# Designing a minibinder against a DUF3151 family protein

The target is a DUF3151 family protein from Actinomycetota, possibly a single domain of it. Its binding site is mostly helical, with a few loop residues, and mixes nonpolar side chains with polar and charged ones.

Target sequence: MHLASRIASGDDGARRLAVGLAPRSSLVWWACGISTNDEVARYAAFRVGYHRGLDSLRANGWRGSGFVRWTHPGNLGFLRCLLGVQFAAGLLGEVDEQERCRLFLLQLDPSGVPVEEAARFGETFR

Starting binder, 65 residues: MREEFLKKMKKKLTPEQMEKLESYSDEEIKLILKLAEGASDEDLANLTIFFVVSGYIDEFVKKFN

The two are predicted to dock like this:
Amino acid sequence: MHLASRIASGDDGARRLAVGLAPRSSLVWWACGISTNDEVARYAAFRVGYHRGLDSLRANGWRGSGFVRWTHPGNLGFLRCLLGVQFAAGLLGEVDEQERCRLFLLQLDPSGVPVEEAARFGETFR
Amino acid sequence: MREEFLKKMKKKLTPEQMEKLESYSDEEIKLILKLAEGASDEDLANLTIFFVVSGYIDEFVKKFN
């Protein structure tokens, strides 16, 4: 009898199945990261969603200098994932990556991170 | 609110996914709408599908309540 009482893979399996239905959606990768308790897996999920969002921006003509504002609905998943990378990097002690993400978010939207978006990561920490 | 949301999702979700979504409480649906506030209908649908397939809505209610 193997250790069949391991349940964590079932939770990971359900999450993996769910993102597999929309693997190019940054918003789905964000939800995946938020639902994961493992610090490294959470970071990885946010990183994937961030990358997917960059691919989408570049496919639509973004060349690295235009604004990507929180007020545009299509940017929500990407910006949330980038914020997630900032937060997760800080938790893992990657302070230079954390600062880079913070500055990049301000470059993308000079109005700053909406208060309710930042607060959601604070609640997730708890 | 609930009725309009379910009508929108019926266009995007499979019947099986819709059946699961229709079992969600008003509190659960309110949270999905809050998390997707300002997002496109496609993003709302993708997030909703994530919840009905993954089953993580309970964990999100715990984290955001």

All structures and outcomes here are computational predictions, not laboratory measurements. Each trial makes substitutions in the template, the best design so far, and is compared with it.

## Trial 1: Val53 to Glu, Ser54 to Gly

Binder Val53, in helix 4, packs on target Leu17, Ala18 and Leu21, while the loop residue Ser54 grazes target Ala14 and Ala18. What happens with a charge at one position and no side chain at the next?

Result: The pair is predicted to strengthen binding and enters the template. The binder shifts: Glu53 packs on target Leu17, binder Phe50 moves toward target Ala14 and Leu17, and binder Asp43 gains a hydrogen bond to target Ser25. The new seating may explain the gain, but neither substitution can be credited alone.

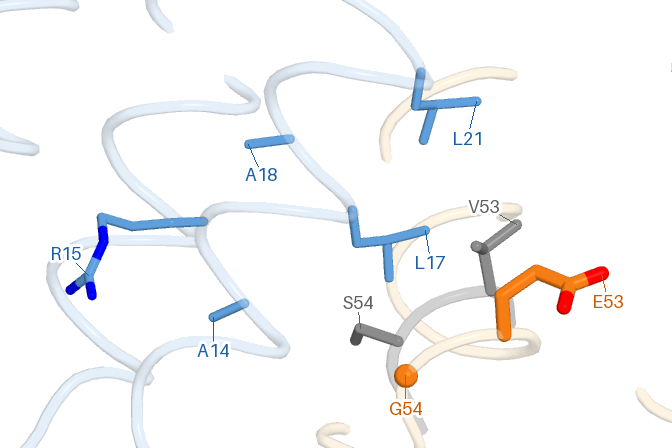
Val53 to Glu and Ser54 to Gly near target Ala14, Leu17 and Leu21, with old side chains gray, new ones orange and target residues blue. Dashes in these pictures mark polar contacts in a single prediction; the discussion ignores those that don't recur across predictions.

## Trial 2: Phe60 to Gln, Lys63 to Arg

In binder helix 5, Phe60 rests on target Trp30, Ala31 and Ile34, and Lys63 hydrogen-bonds to the backbone of target Ile34. Do glutamine and arginine suit this patch?

Result: Predicted affinity decreases sharply, and the template stands. The binder has no reliable placement. Arginine keeps the positive charge, so the likelier cause is a polar amide replacing a ring on nonpolar surface.

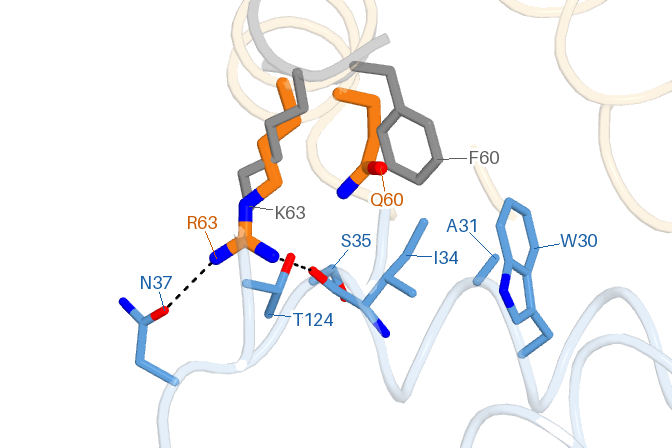
Phe60 to Gln and Lys63 to Arg, with target Trp30, Ala31 and Ile34.

## Trial 3: Glu59 to Lys, Lys63 to Tyr, Phe64 to Met

Along binder helix 5, Glu59 brushes target Ile34, Ser35 and Asn37, Lys63 bonds to the Ile34 backbone, and Phe64 packs on target Trp30, Ile34 and Arg120. What follows from changing all three?

Result: This variant is predicted to bind more tightly and becomes the template. Lys59 packs on target Ser35 and hydrogen-bonds to Asn37. Tyr63 covers target Trp30, Ile34, Arg120 and Thr124, while Met64 retains only Arg120. The ring at 63 plausibly takes over the surface that Phe64 covered, though the contributions are not separated.

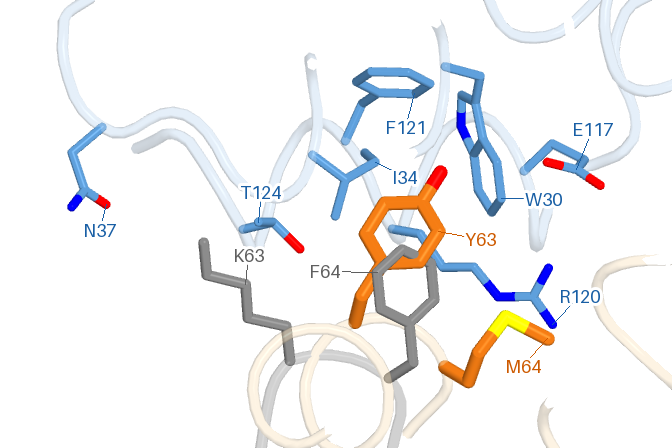
Lys63 to Tyr and Phe64 to Met, with target Trp30, Ile34, Arg120 and Thr124.

## Trial 4: Phe50 to Arg, Lys59 to Ser

Binder Phe50, in helix 4, sits among target Ala14, Leu17, Ala31, Cys32 and Ser35. Binder Lys59 touches target Ser35 and Asn37. How do arginine and serine compare?

Result: The changes are predicted to be strongly deleterious and are dropped. No convincing complex emerges. Burying a charge in a largely nonpolar pocket is probably costly, and losing the lysine's hydrogen bond may add to that.

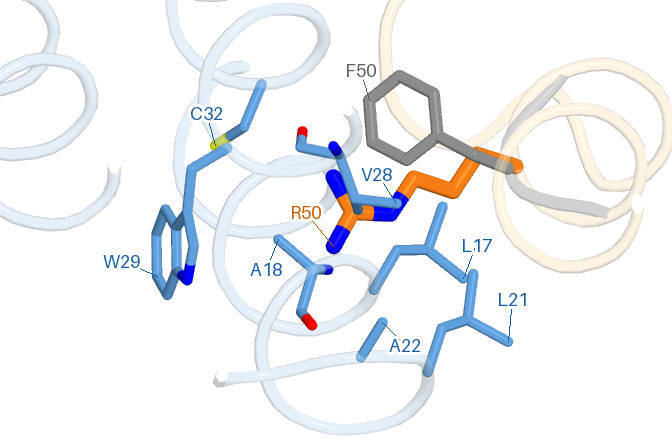
Phe50 to Arg, laid onto the earlier pose, near target Leu17, Val28 and Cys32.

## Trial 5: Gly38 to Asn, Tyr56 to Met

Binder Gly38, in a loop, skims target Pro73 and Gly74. Binder Tyr56, in helix 5, packs on target Ala14 and Ser35 and hydrogen-bonds to the backbone of Gly10 and Ala14. What do an added amide and a flexible chain do?

Result: The pair is predicted to weaken binding greatly, so the template stays. Asn38 makes only glancing contacts. Met56 keeps the packing without the hydrogen bonds, and binder Lys59 loses its bond to target Asn37. The missing ring may matter, but so may the loop's lost glycine.

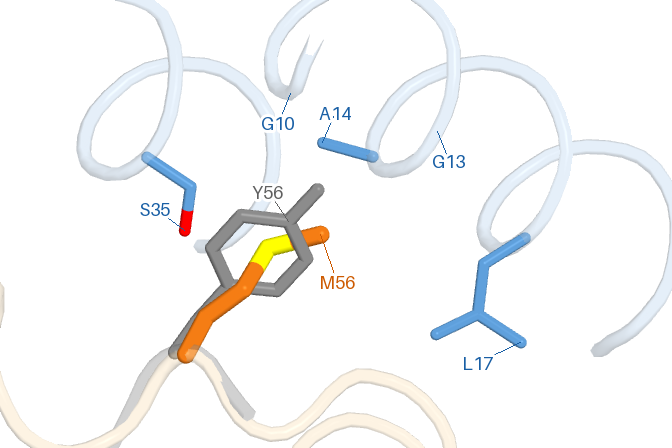
Tyr56 to Met, with target Gly10, Ala14 and Ser35.

## Trial 6: Phe50 to Ile

Binder Phe50 reaches target Ala14 and Leu17 on one side and Ala31, Cys32 and Ser35 on the other. Can another hydrophobic residue do the same job?

Result: Predicted affinity falls steeply, and isoleucine is not kept. The binder's position becomes uncertain. Since this is the only change, hydrophobicity alone appears insufficient: a short, branched side chain probably cannot fill the space of a flat ring.

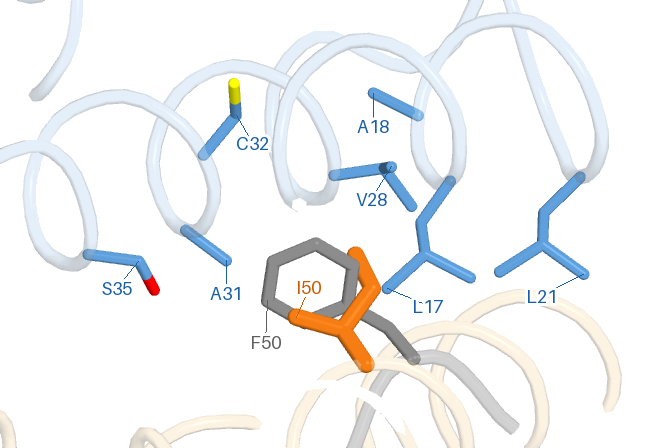
Phe50 to Ile, with target Leu17, Ala31, Cys32 and Ser35.

## Trial 7: Glu37 to Gln, Phe50 to Tyr, Lys59 to Ser

The binder's loop residue Glu37 lightly touches target Pro73, Phe50 fills its pocket, and Lys59 bonds to target Asn37. How does this combination fare?

Result: It is predicted to bind more weakly and is set aside. Tyr50 hydrogen-bonds to target Ser35 and the Ala31 backbone but no longer packs on Ala14. Gln37 stays peripheral, and Ser59 makes no lasting contact. The loss is smaller than in trial 4, which also carried Ser59, suggesting that the pocket tolerates a ring better than a charge.

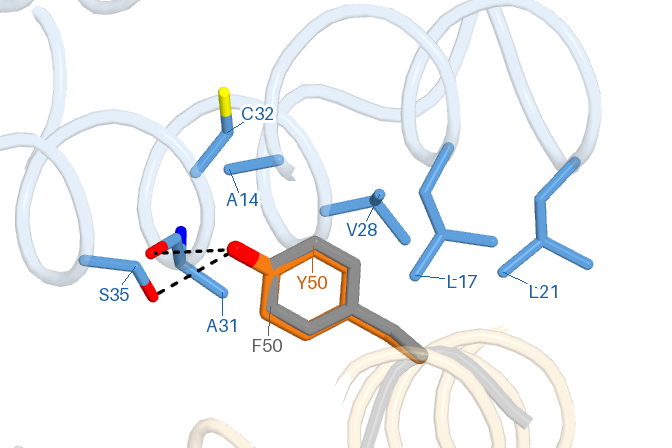
Phe50 to Tyr, with target Leu17, Ala31, Cys32 and Ser35.

## Trial 8: Leu35 to Phe, Tyr63 to Pro

Binder Leu35, in helix 3, packs on target Trp30. Binder Tyr63 touches that same tryptophan along with target Ile34, Arg120 and Thr124. What do phenylalanine and proline bring?

Result: A large decrease in affinity is predicted, and neither is retained. The complex cannot be modelled with confidence. Proline removes a broad contact and tends to break helices, while the larger Phe35 might crowd target Trp30.

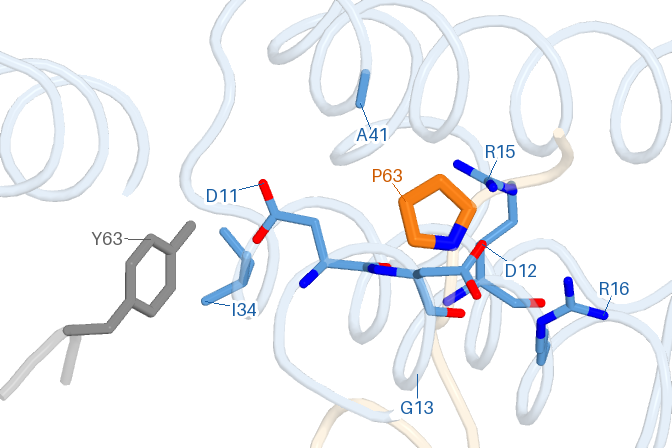
Tyr63 to Pro, laid onto the earlier pose, with target Asp11, Arg15 and Ile34.

## Trial 9: Tyr56 to Asp, Lys59 to Phe, Tyr63 to Pro

In binder helix 5, Tyr56 contacts target Gly10, Ala14 and Ser35, Lys59 contacts Ser35 and Asn37, and Tyr63 covers the patch around Ile34. What if the helix carries its ring at 59 instead?

Result: The set is predicted to be highly deleterious, leaving the template unchanged. The binder shifts, and Phe59 packs on target Asp11, Ile34, Ser35 and Thr36. However, Asp56 lies near the like charge of target Asp11, and Pro63 hardly reaches the target. Repulsion and lost packing probably outweigh the new contacts.

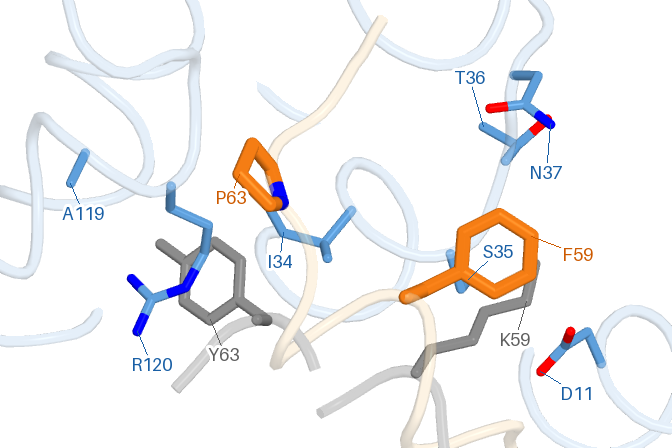
Lys59 to Phe and Tyr63 to Pro, with target Asp11, Ile34, Ser35 and Arg120.

## Trial 10: Asp43 to Leu, Tyr56 to Ala

Binder Asp43, in helix 4, hydrogen-bonds to target Ser25 and packs on Leu27. Binder Tyr56 lies against target Ala14 and Ser35. Can aliphatic side chains serve at both?

Result: The variant is predicted to bind far more weakly and is discarded. It finds no dependable binding position. Leucine cannot make the side-chain hydrogen bond and alanine covers little surface, so either could be responsible.

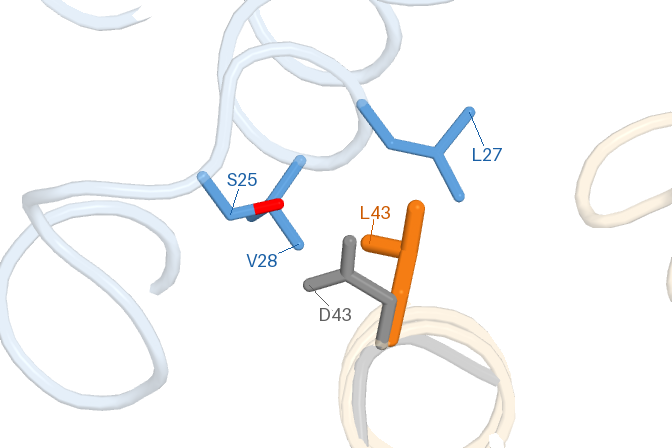
Asp43 to Leu, laid onto the earlier pose, with target Ser25, Leu27 and Val28.

## Trial 11: Phe60 to Glu

Binder Phe60 lies across target Trp30, Ala31 and Ile34. What does an acid do here?

Result: This single substitution is predicted to weaken binding severely and is not adopted. The docking becomes unreliable. As with glutamine in trial 2, a polar group seems a poor replacement for a ring on this nonpolar patch.

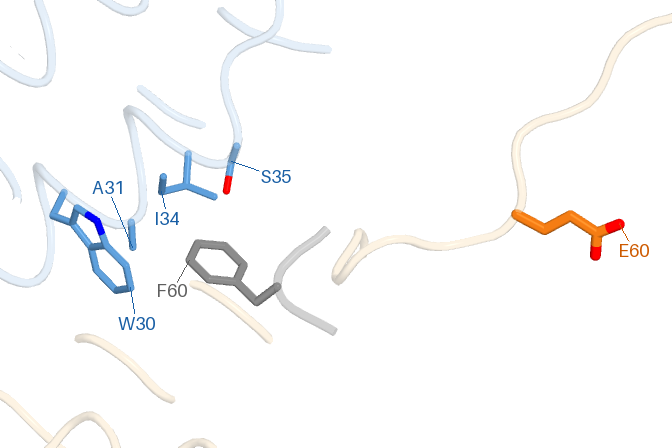
Phe60 to Glu, laid onto the earlier pose, with target Trp30, Ala31 and Ile34.

## Trial 12: Glu37 to Asp, Phe50 to Ile

Binder Glu37 grazes target Pro73, while binder Phe50 sits between target Leu17 and Ala31. Does a shorter acid in the loop alter the response to isoleucine?

Result: Predicted affinity again drops far below that of the template, which stays. The binder has no well-defined placement. Ile50 alone did the same in trial 6, and Asp37 evidently does not compensate.

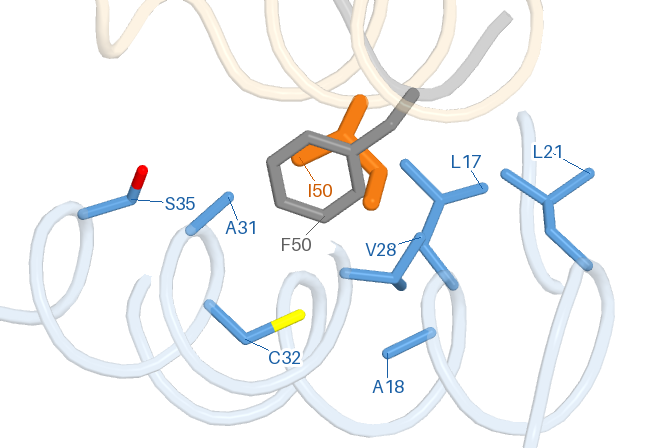
Phe50 to Ile, with target Leu17, Val28, Ala31 and Cys32.

## Trial 13: Asn46 to Glu

Binder Asn46, in helix 4, packs on the target's loop residue Ala22. What does a longer, charged side chain do?

Result: Glutamate is predicted to be strongly deleterious and is left out. It hydrogen-bonds to the backbone of target Arg24 and Ser25, but the binder shifts. Binder Ile49 loses target Leu21, and binder Phe50 trades target Ala14 and Leu17 for Val28. The new bonds appear to come at the expense of a better overall fit.

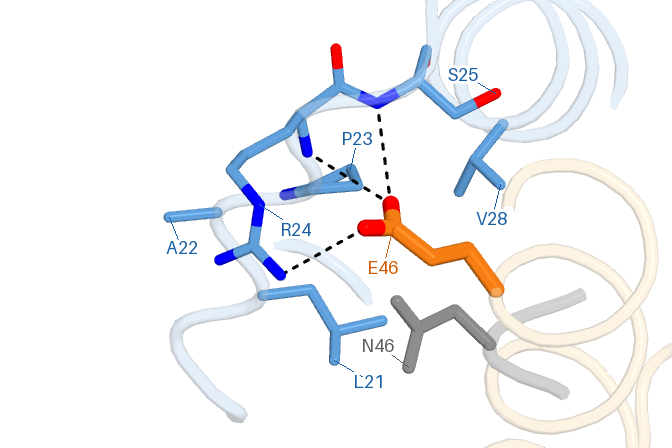
Asn46 to Glu, with target Ala22, Arg24 and Ser25.

## Trial 14: Asn46 to Lys, Glu53 to Pro, Tyr63 to Phe

Binder Asn46 touches target Ala22, Glu53 touches target Leu17, and Tyr63 spans target Trp30, Ile34, Arg120 and Thr124. What is the net effect of replacing them?

Result: Predicted affinity decreases, and the template holds. Lys46 adds target Val28, and Phe63 adds target Phe121 and Phe125, but Pro53 has no persistent contact. Binder Asp43 loses its bond to target Ser25, and binder Phe60 leaves target Trp30 and Ala31. These losses may outweigh the additions, with no single substitution clearly to blame.

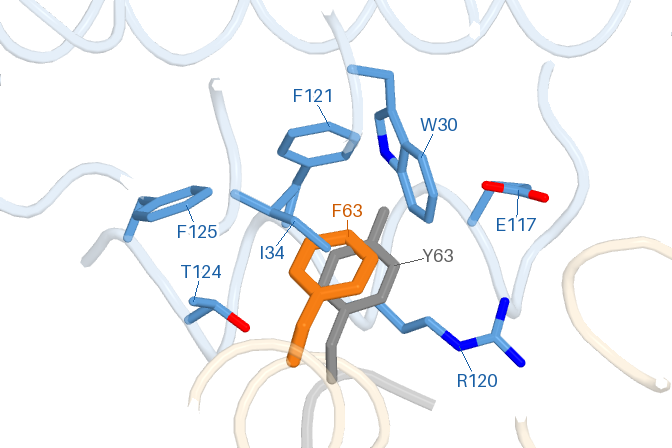
Tyr63 to Phe, with target Trp30, Ile34, Phe121 and Phe125.

## Trial 15: Gly38 to His, Asp43 to Ser, Leu47 to Asn

Binder Gly38 lies near target Pro73 and Gly74. In binder helix 4, Asp43 bonds to target Ser25, and both it and Leu47 pack on target Leu27. How do three polar replacements fare?

Result: Together they are predicted to weaken binding substantially, and none is carried forward. No trustworthy arrangement is found. Losing the packing around target Leu27 is a plausible cause, although His38 could also contribute.

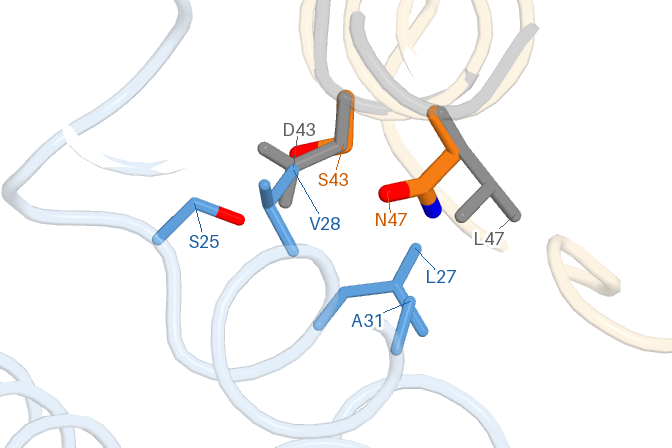
Leu47 to Asn and Asp43 to Ser, laid onto the earlier pose, with target Ser25 and Leu27.

## Trial 16: Asn46 to Gly

Binder Asn46 rests against target Ala22. What happens with no side chain there?

Result: Glycine is predicted to be beneficial and joins the template. It only skims target Ala18, Leu21, Ala22 and Val28. Binder Glu42 now packs on target Ala22 and binder Ile49 on target Leu17, while binder Phe50 exchanges target Ala14 and Leu17 for Arg15. Removing bulk may let helix 4 settle more comfortably, consistent with the poorer predictions for variants carrying glutamate or lysine here.

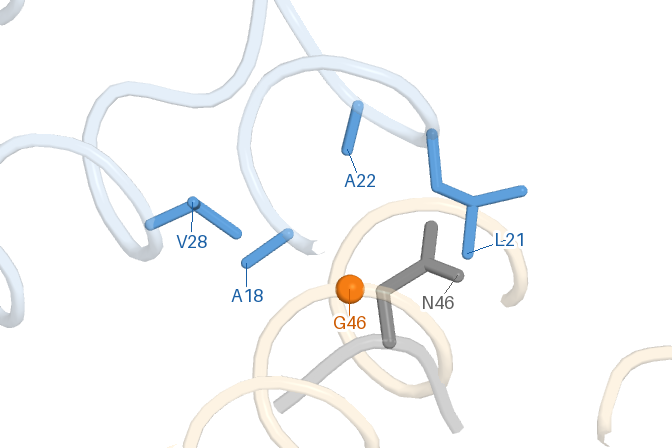
Asn46 to Gly, with target Ala18, Leu21, Ala22 and Val28.

## Trial 17: Lys12 to Tyr, Tyr56 to Phe

Binder Lys12, in helix 1, has no consistent target contact. In this template, binder Tyr56 hydrogen-bonds to target Arg15 and packs on Ser35. What comes of adding a ring at one and removing the hydroxyl from the other?

Result: Predicted affinity increases, and both substitutions are kept. Tyr12 reaches target Leu21, and Phe56 packs on target Asp11 and Ser35. The added nonpolar contact may help, though either change could drive the gain. Position 56 appears able to spare its hydroxyl when the ring remains.

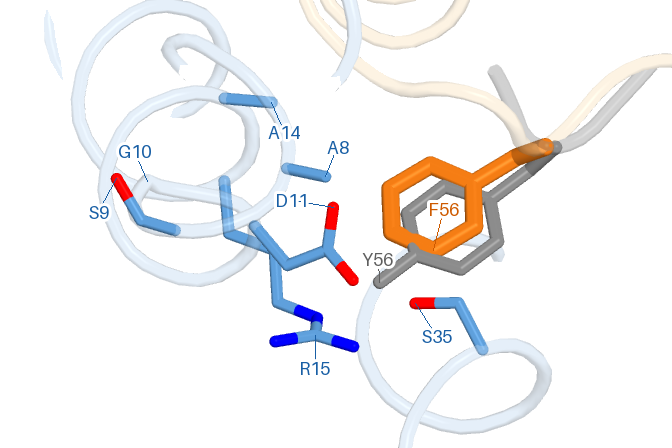
Tyr56 to Phe, with target Asp11, Arg15 and Ser35.

## Trial 18: Glu37 to Lys, Glu53 to Ile, Met64 to Phe

Binder Glu37 now packs on target Pro73, and Glu53 on target Ala14 and Leu17. Binder Met64 touches target Trp30 and Arg120, with its backbone hydrogen-bonded to the latter. What do a charge reversal and two hydrophobic replacements do?

Result: The variant is predicted to bind much more weakly, so the template remains. Lys37 and Ile53 keep the same partners, while Phe64 loses target Trp30 and the hydrogen bond. These modest changes do not fully explain so large a drop.

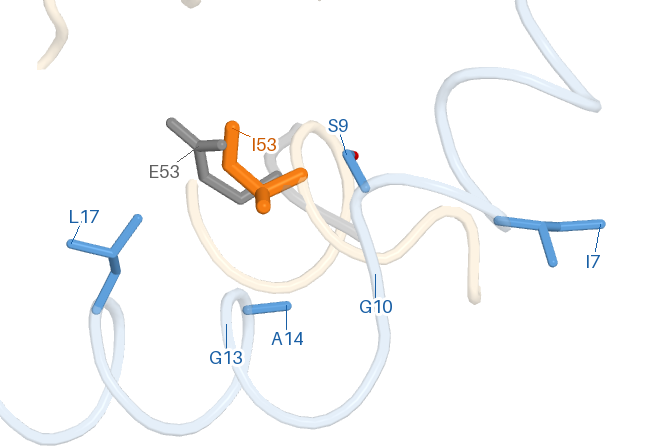
Glu53 to Ile, with target Gly13, Ala14 and Leu17.

## The final design

The best design comes from trial 17 and carries the substitutions of trials 1, 3, 16 and 17. It is predicted to bind far more tightly than the starting binder, with a confidently modelled interface.

Final sequence: MREEFLKKMKKYLTPEQMEKLESYSDEEIKLILKLAEGASDEDLAGLTIFFVEGGFIDKFVKYMN

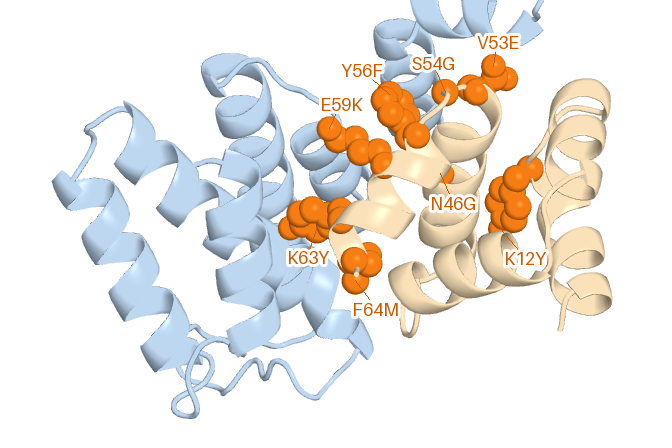
The final complex, with the target pale blue, the binder pale orange and side chains that differ from the start as orange spheres.

## What this target wants from a binder

The predictions most clearly favor phenylalanine at two binder positions: 50, against target Arg15, Ala31 and Ser35, and 60, across target Trp30, Ala31 and Ile34. They also favor glycine at 46, facing target Ala22.

Evidence from combined substitutions supports rings at binder positions 56, beside target Ser35, and 63, over target Trp30, Ile34, Arg120 and Thr124. Around them, the favored design has Asp43 bonding to target Ser25, Leu47 on Leu27, Tyr12 and Ile49 on Leu21, and Leu35 and Met64 on Trp30. Binder Glu53, Gly54 and Lys59 also belong to improving combinations.

The predictions argue against isoleucine or a charge at binder position 50, polar side chains at 60 and long charged ones at 46. More tentatively, they disfavor proline in the contacting helices and an acid beside target Asp11. Extra hydrogen bonds appear to be of little value here when they disturb the surrounding packing.